# Nanobody mutations against a Tn5 transposase dimerisation domain

The target is a bacterial protein containing a Tn5 transposase dimerisation domain. Its site is mostly helical, mixing polar and charged side chains with alanines, leucines and a tryptophan. The binder is a 122-residue nanobody.

Target sequence: MVAWRVMFLTMQSRAVPDMPSDVLLELEEWQALYCHHHQTKTPPPQPPTLAVAVRMIGRLGGFIGRKSDGHPGSTVIWRGLQRLQDLAAAWRLWRGA

Starting nanobody: QVQLQESGGGSVQAGGSLTLSCAASGYGFILVAAGWFRQAPGKENEGVAAIVIGLDITTYADSVKGRFTISRDNAKDTVYLRMNSLKPEDTAIYYCASAFRSISTGTYYYYWGQGTQVTVSS

This is the structural model for those sequences.
Amino acid sequence: MVAWRVMFLTMQSRAVPDMPSDVLLELEEWQALYCHHHQTKTPPPQPPTLAVAVRMIGRLGGFIGRKSDGHPGSTVIWRGLQRLQDLAAAWRLWRGA
Amino acid sequence: QVQLQESGGGSVQAGGSLTLSCAASGYGFILVAAGWFRQAPGKENEGVAAIVIGLDITTYADSVKGRFTISRDNAKDTVYLRMNSLKPEDTAIYYCASAFRSISTGTYYYYWGQGTQVTVSS
Repeated sequence: MVAWRVMFLTMQSRAVPDMPSDVLLELEEWQALYCHHHQTKTPPPQPPTLAVAVRMIGRLGGFIGRKSDGHPGSTVIWRGLQRLQDLAAAWRLWRGA
Repeated sequence: QVQLQESGGGSVQAGGSLTLSCAASGYGFILVAAGWFRQAPGKENEGVAAIVIGLDITTYADSVKGRFTISRDNAKDTVYLRMNSLKPEDTAIYYCASAFRSISTGTYYYYWGQGTQVTVSS
């Protein structure tokens, strides 16, 4: 479904970590992601970076993010993106009613 | 296709309770999120409560927090809004809104109901 997004997040978040995540994520996706992670109703004025976004997506997909050197892998990112799409759908209902 | 049916509206005295229901179903679709919205005369639409079905994440407007509860029957495509300690300012038309995902395509679709009137007398 969103296989190219998974590949991009898995590979490019390390290569261009400071790139804004809205090159890949829709507005409702990065707003919902941020607001869920930080437990807030107020989205930030700018999208998180790819490095930050991939970590949050990974956590949504079950990645613990311990102090080990690991990055979230493609399976965890794929799971996180699926959950993010549902979260963004709820966010869209909430904001755009 | 997709069906939305709101019910449970009506008139109550201040301090009373009502439970709204939204039957939201469609063959070949999965309900992934739902919410309740309200519009009082002369005011803009206001989000009241929302739920992300698979994640059990709920959100409430500050004005209803602690008084209203959104929930879902796990076995059914029905979402409920339990409204307790109702106040005259809760008087509005309440709309159910739903987000569905197509099983075959993964595409998301959004539907709104026709609304149900809630009137709270002082």

All structures and effects here come from computational prediction, and none is measured. Numbering runs sequentially along each chain, without an antibody numbering scheme. Mutations are always in the binder, and each mutant is compared with its parent, the best design so far.

## Mutant 1

Problem: What does A33K + Y108F + Y110N do to the starting design?

Solution: The modelled interaction gets weaker, and the mutant cannot be placed reliably. In the parent, CDR1's A33 rests on target A90, probably a poor spot for a long, charged lysine. In CDR3, F108 lacks the hydroxyl that bonds to target D86, and N110 lacks the ring that covers target A89, R92 and L93.

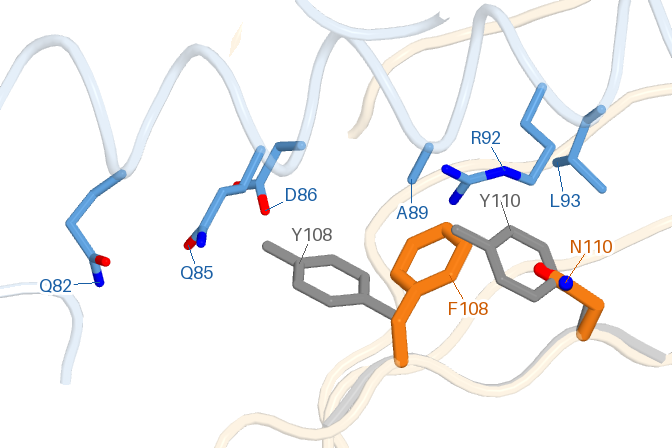
Y108F and Y110N overlaid on the parent's pose near target D86, A89 and L93, with old side chains gray, new ones orange and target residues blue. In every panel, a dashed line is a polar contact in that particular model; the text follows the consensus of the predictions, so the two can differ.

## Mutant 2

Problem: How does V52P + T59S + R101Q + Y108I fare?

Solution: It weakens the modelled interaction and leaves the pose uncertain. Q101 cannot keep arginine's salt bridge to target D86, nor I108 tyrosine's hydrogen bond. In CDR2, proline and serine may also disturb the packing of V52 against target D86 and L87 and of T59 against target W94.

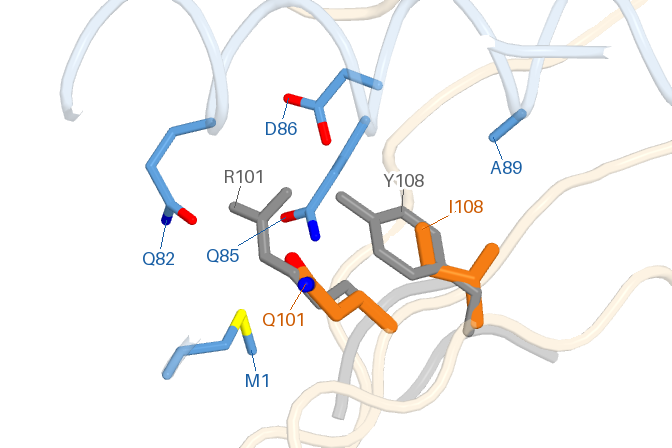
Y108I and R101Q overlaid on the parent's pose near target Q82, Q85 and D86.

## Mutant 3

Problem: What follows from I57M + R101I + G106L + Y108R?

Solution: The modelled interaction is weaker, with no dependable pose. Both CDR3 partners of target D86 are replaced, and moving the positive charge to position 108 apparently fails to compensate. The changes to I57, beside target H36, and G106, which has no steady contact, cannot be judged separately.

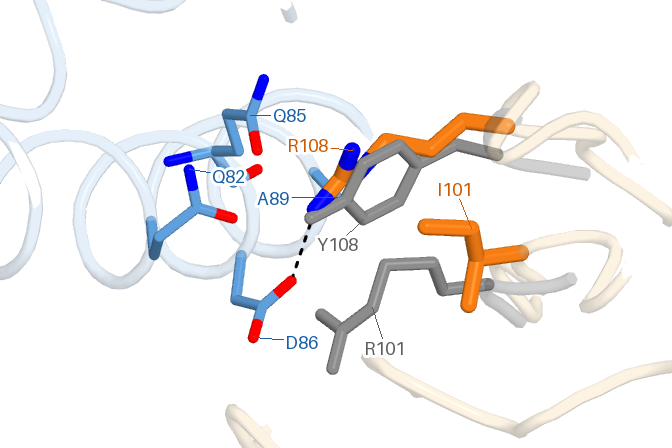
Y108R and R101I with target Q82, Q85 and D86.

## Mutant 4

Problem: What is the effect of A50L + I57S?

Solution: The modelled interaction gets much stronger, and this mutant becomes the parent. In CDR2, A50 reaches only target W94, whereas leucine spans target A90, L93 and W94, plausibly filling a hydrophobic gap. S57 only grazes target H36, where isoleucine was packed, and binder Y108 engages target D86 more fully. Leucine is the likelier cause, though the pair is not separated.

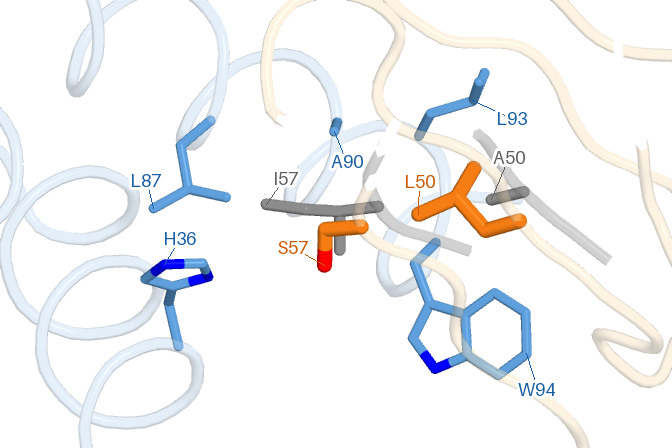
A50L and I57S with target H36, A90, L93 and W94.

## Mutant 5

Problem: How does A34R + L55Y + Y108L compare with the parent?

Solution: The modelled interaction becomes much weaker, and no pose is trustworthy. L108 cannot keep tyrosine's hydrogen bonds to target D86. Arginine brings bulk and charge to a CDR1 position that brushes target L93, while Y55 enlarges a CDR2 residue lying against target R83 and L87. Any of these could contribute.

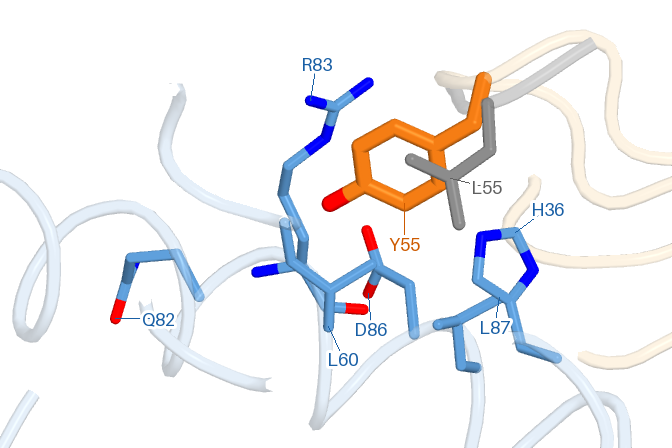
L55Y with target L60, R83 and L87.

## Mutant 6

Problem: What happens with A97I + A99N in CDR3?

Solution: A weaker modelled interaction results. Binder I97 still meets target L93, but N99 puts a polar amide near nonpolar target A89, A90 and L93, perhaps without a bonding partner. Binder F37 also loses target L93, and Y110 loses target A89, despite small gains elsewhere.

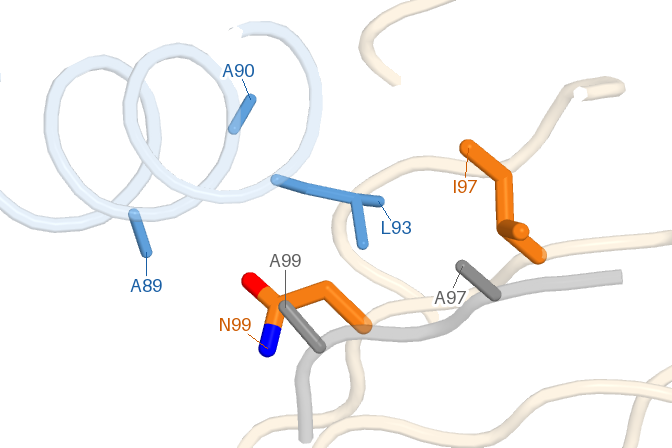
A99N and A97I with target A89, A90 and L93.

## Mutant 7

Problem: Does V52A + L55P + S57E in CDR2 make a difference?

Solution: The modelled interaction is about the same, so the parent stays. E57 gains a hydrogen bond to target H36. However, A52 withdraws from target A90, P55 keeps target L87 but loses R83, and binder D62 loses its salt bridge to target K41. Gains and losses may cancel.

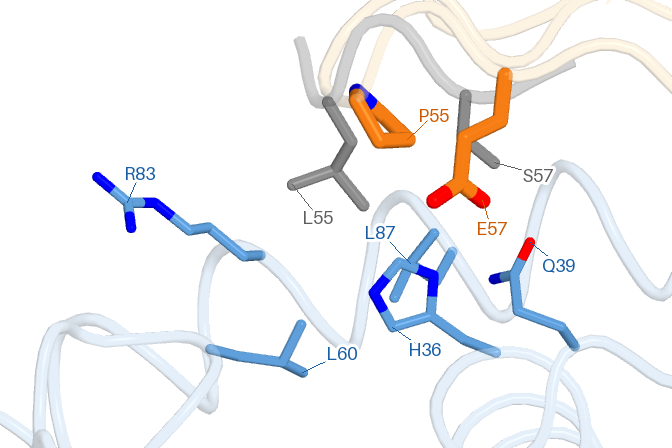
L55P and S57E with target H36, R83 and L87.

## Mutant 8

Problem: What does A33V + G54S + A99V do?

Solution: It strengthens the modelled interaction and becomes the parent. In CDR2, serine gives position 54 a hydrogen bond to target D86 where glycine had no steady contact. V33 stays on target A90, and V99 still skims target A89 and L93. Binder R101 also picks up target Q82. The new bond and slightly fuller nonpolar packing may both help.

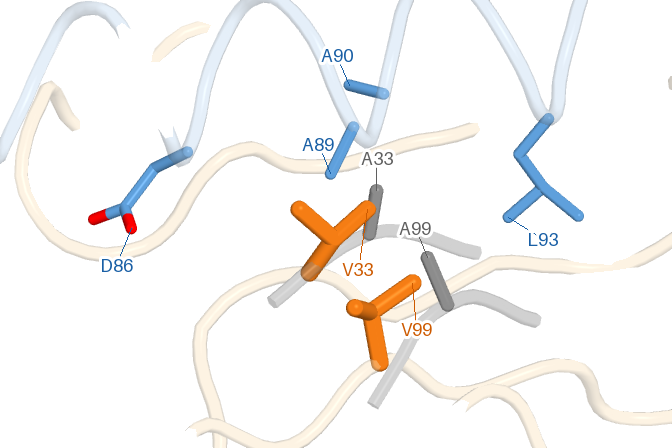
A33V and A99V with target A89, A90 and L93.

## Mutant 9

Problem: How does L50Y + R101N fare?

Solution: Little changes in the modelled interaction, and the parent is kept. Tyrosine covers target A90 and W94 as leucine does, although binder T59 loses that tryptophan. N101 gives up arginine's hydrogen bond to target Q82 and salt bridge to D86, suggesting that this parent can spare them.

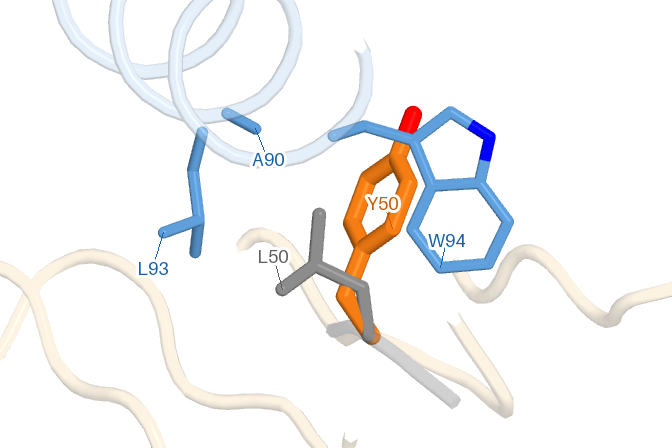
L50Y with target A90, L93 and W94.

## Mutant 10

Problem: What is the result of L55F + R101N?

Solution: The modelled interaction holds level, and the parent stays. Phenylalanine lies against target L60, R83 and L87 just as leucine does. Position 101 again loses its contacts at no net cost, perhaps because binder S54 and Y108 already supply partners for target D86.

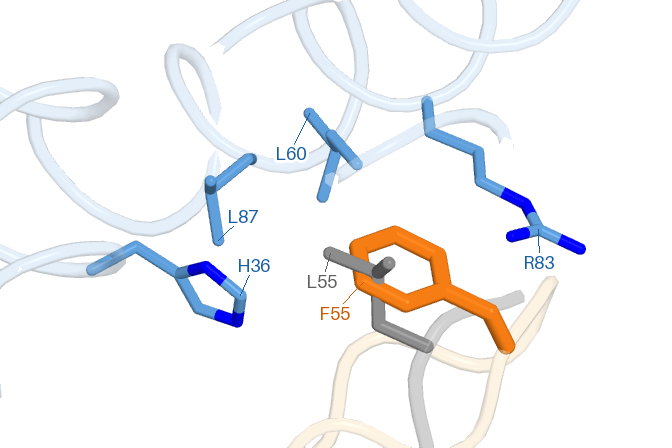
L55F with target L60, R83 and L87.

## Mutant 11

Problem: What comes of V32T + L55I + S57A?

Solution: The modelled interaction is essentially unchanged, so these mutations are not kept. In CDR1, T32 matches valine's shape and stays against target D86. I55 preserves leucine's contacts, and A57 remains marginal at target H36. Binder Y108 loses some contact with target D86 without evident penalty.

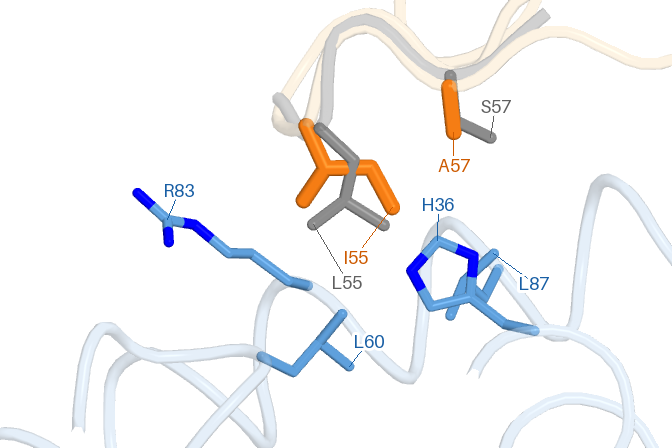
L55I and S57A with target H36, L60, R83 and L87.

## Mutant 12

Problem: How does V32T + L55T + A97V + Y110Q compare with the parent?

Solution: The modelled interaction gets stronger, making this the new parent. T32 stays against target D86, and binder V97 against target L93. T55 keeps target R83 but loses L60 and L87. Q110 gives up tyrosine's hydrogen bonds to target R92 and the A89 backbone, and just grazes target L93. These contacts, mostly losses, do not explain the gain.

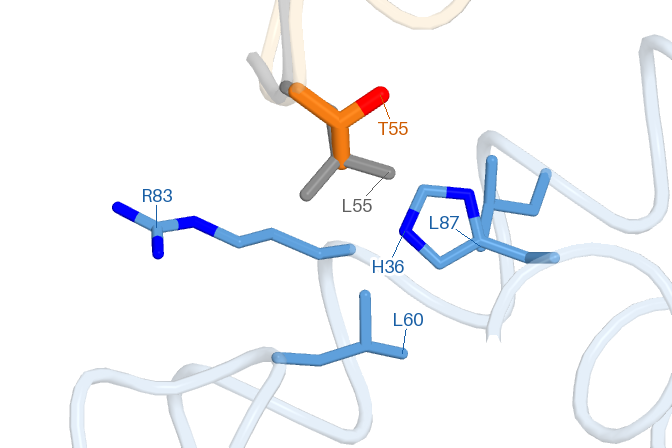
L55T with target L60, R83 and L87.

## Mutant 13

Problem: What is the effect of L50I + T59I + V99T?

Solution: The modelled interaction weakens. I50 keeps target A90 and W94 but loses L93, and binder Y108 loses its hydrogen bond to target Q82. I59 still meets target W94, while T99 brings a hydroxyl near nonpolar target A89 and L93. Isoleucine's branching or the added polarity may fit poorly.

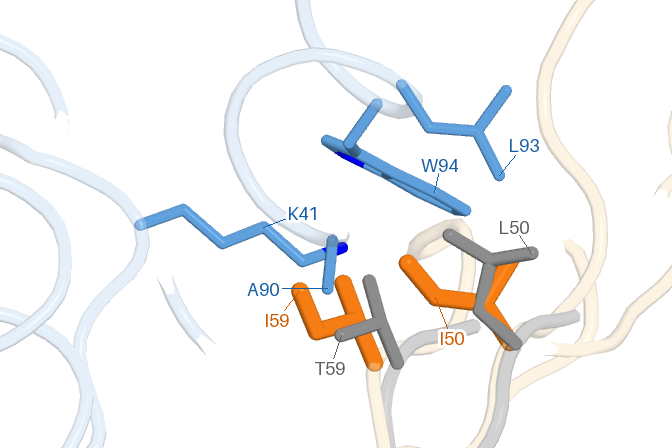
L50I and T59I with target A90, L93 and W94.

## Mutant 14

Problem: What happens with T32R + V52F + V99A + Y108L?

Solution: The modelled interaction is far weaker, with no reliable placement. L108 cannot hydrogen-bond to target Q82 or D86 as tyrosine does. R32 and F52 replace compact residues beside target D86 and may crowd it, despite arginine's complementary charge. A99 trims an already light contact.

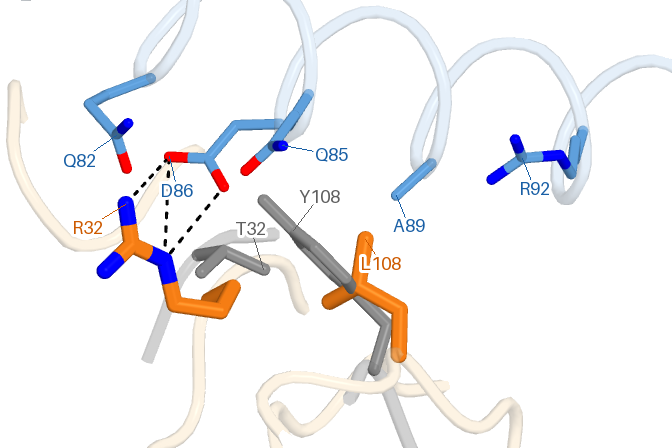
Y108L and T32R with target Q82, Q85, D86 and A89.

## Mutant 15

Problem: How does L50A + Y108R + Q110Y fare?

Solution: It makes the modelled interaction much weaker. A50 retains only target W94. R108 bonds to target Q85 and forms a salt bridge with D86, but loses target Q82 and A89. Binder R101 loses its own salt bridge, so the arginines may compete. Y110's renewed contact with target A89 does not rescue the mutant.

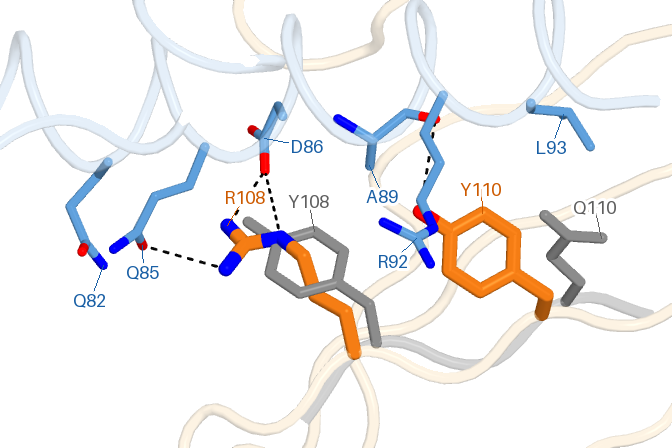
Y108R and Q110Y with target Q85, D86, A89 and L93.

## Mutant 16

Problem: What does T32V + L50A + T55L + Q110Y do?

Solution: The modelled interaction gets weaker. V32 stays on target D86, L55 recovers target L60 and L87, and Y110 bonds to the target A89 backbone, but A50 loses target A90 and L93. Mutant 15 shares L50A + Q110Y and falls further, which is consistent with an added cost for replacing Y108.

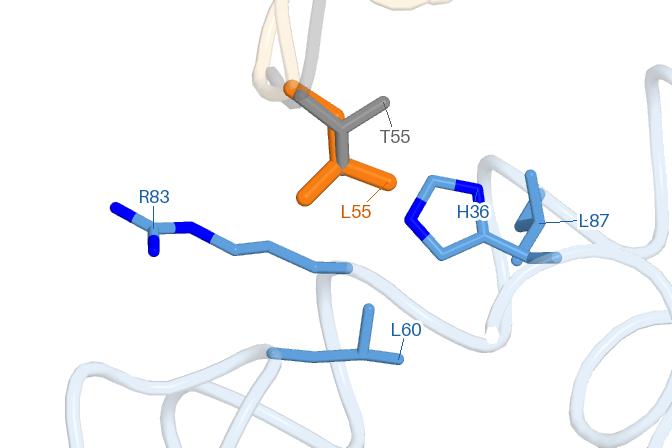
T55L with target L60, R83 and L87.

## Mutant 17

Problem: What follows from T32I + L50Q + S54N + Y108L?

Solution: The modelled interaction becomes far weaker. I32 stays against target D86, but N54 and L108 both lose their hydrogen bonds to it, and L108 only brushes target A89 and R92. Q50 bonds to the target A90 backbone, yet loses target L93 and places an amide on a hydrophobic patch. Both regions probably suffer.

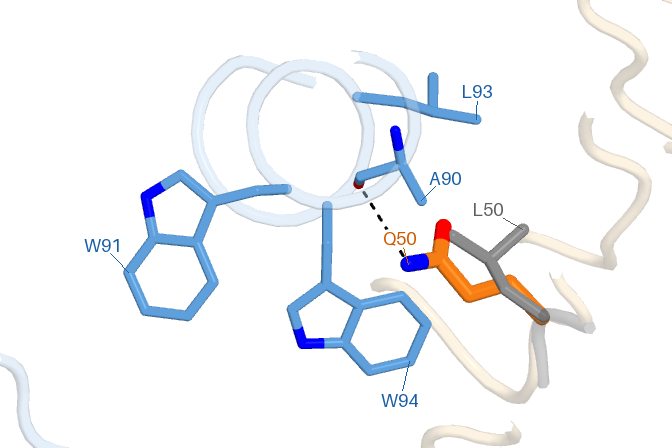
L50Q with target A90, L93 and W94.

## Mutant 18

Problem: What is the result of S54F + Y108H?

Solution: The result is a weaker modelled interaction. H108 keeps a hydrogen bond to target D86 and ring contact with target Q85 and A89, but loses target Q82. F54 cannot replace serine's bond to target D86, and binder T55 leaves target R83. Histidine appears to be only a partial substitute, though S54F could account for the loss.

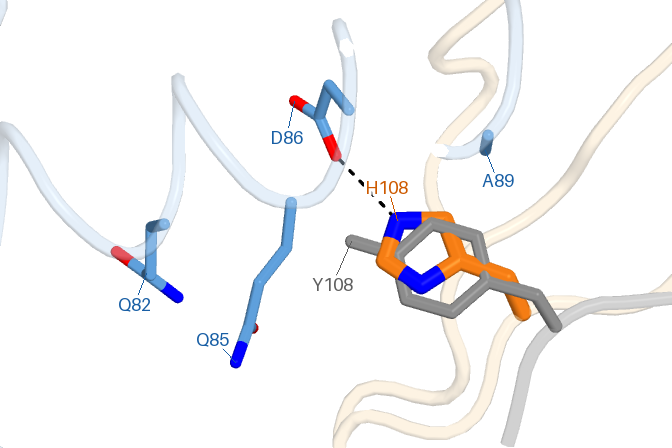
Y108H with target Q82, Q85, D86 and A89.

## Mutant 19

Problem: How does V33L + L50S + S54I compare with the parent?

Solution: The modelled interaction gets much weaker, and the pose is unresolved. Small, polar S50 is unlikely to cover target A90, L93 and W94 as leucine does. I54 lacks a hydroxyl for target D86, and L33 may be too large against target A90.

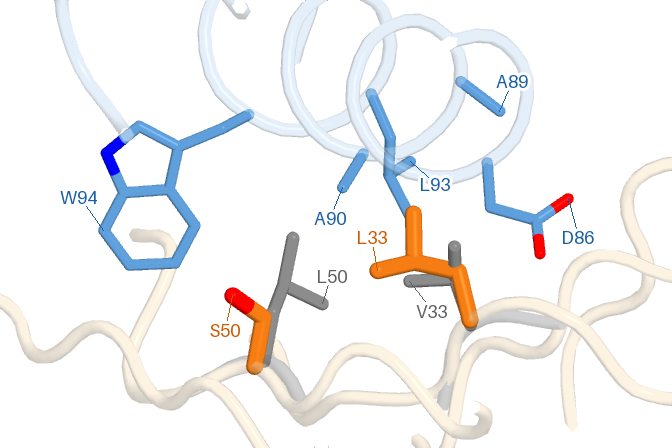
V33L and L50S overlaid on the parent's pose near target A90, L93 and W94.

## The resulting design

Mutant 12 is the best overall, with a confidently predicted interface and a much stronger modelled interaction than the start. It carries V32T + A33V + A50L + G54S + L55T + I57S + A97V + A99V + Y110Q.

Final nanobody: QVQLQESGGGSVQAGGSLTLSCAASGYGFILTVAGWFRQAPGKENEGVALIVISTDSTTYADSVKGRFTISRDNAKDTVYLRMNSLKPEDTAIYYCVSVFRSISTGTYYQYWGQGTQVTVSS

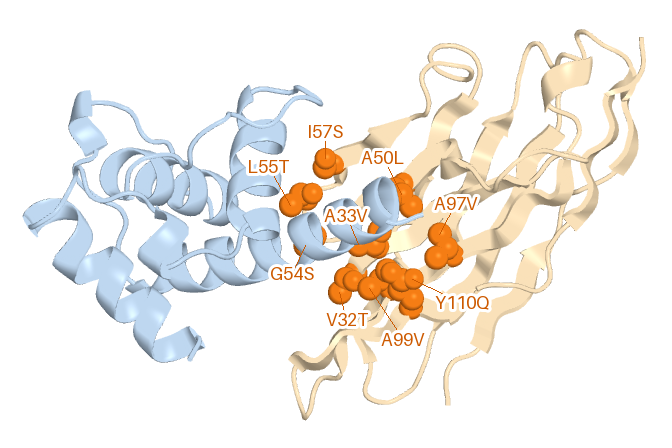
The final complex, with the target pale blue, the binder pale orange and side chains that differ from the start as orange spheres.

## What this target wants

Because mutations always come in groups, preferences at single positions are inferences. On the hydrophobic patch of target A90, L93 and W94, the predictions favor a sizeable, largely nonpolar residue at binder position 50: leucine, or possibly tyrosine. Binder V33, F37, T59 and V97 complete that packing, with a small nonpolar residue nearby at 99.

Around target Q82 and D86, the predictions favor binder Y108, whose ring lies along the helix while its hydroxyl forms hydrogen bonds. They also favor a small donor such as S54, with compact neighbors at 32 and 52. Binder R101 adds a salt bridge but appears replaceable by asparagine, and positions 55 and 57 accept varied side chains.

The predictions argue against replacing Y108, since every such mutant has a weaker modelled interaction. They also disfavor small or strongly polar residues at 50, polar ones at 99, and bulky replacements at 33 and 54.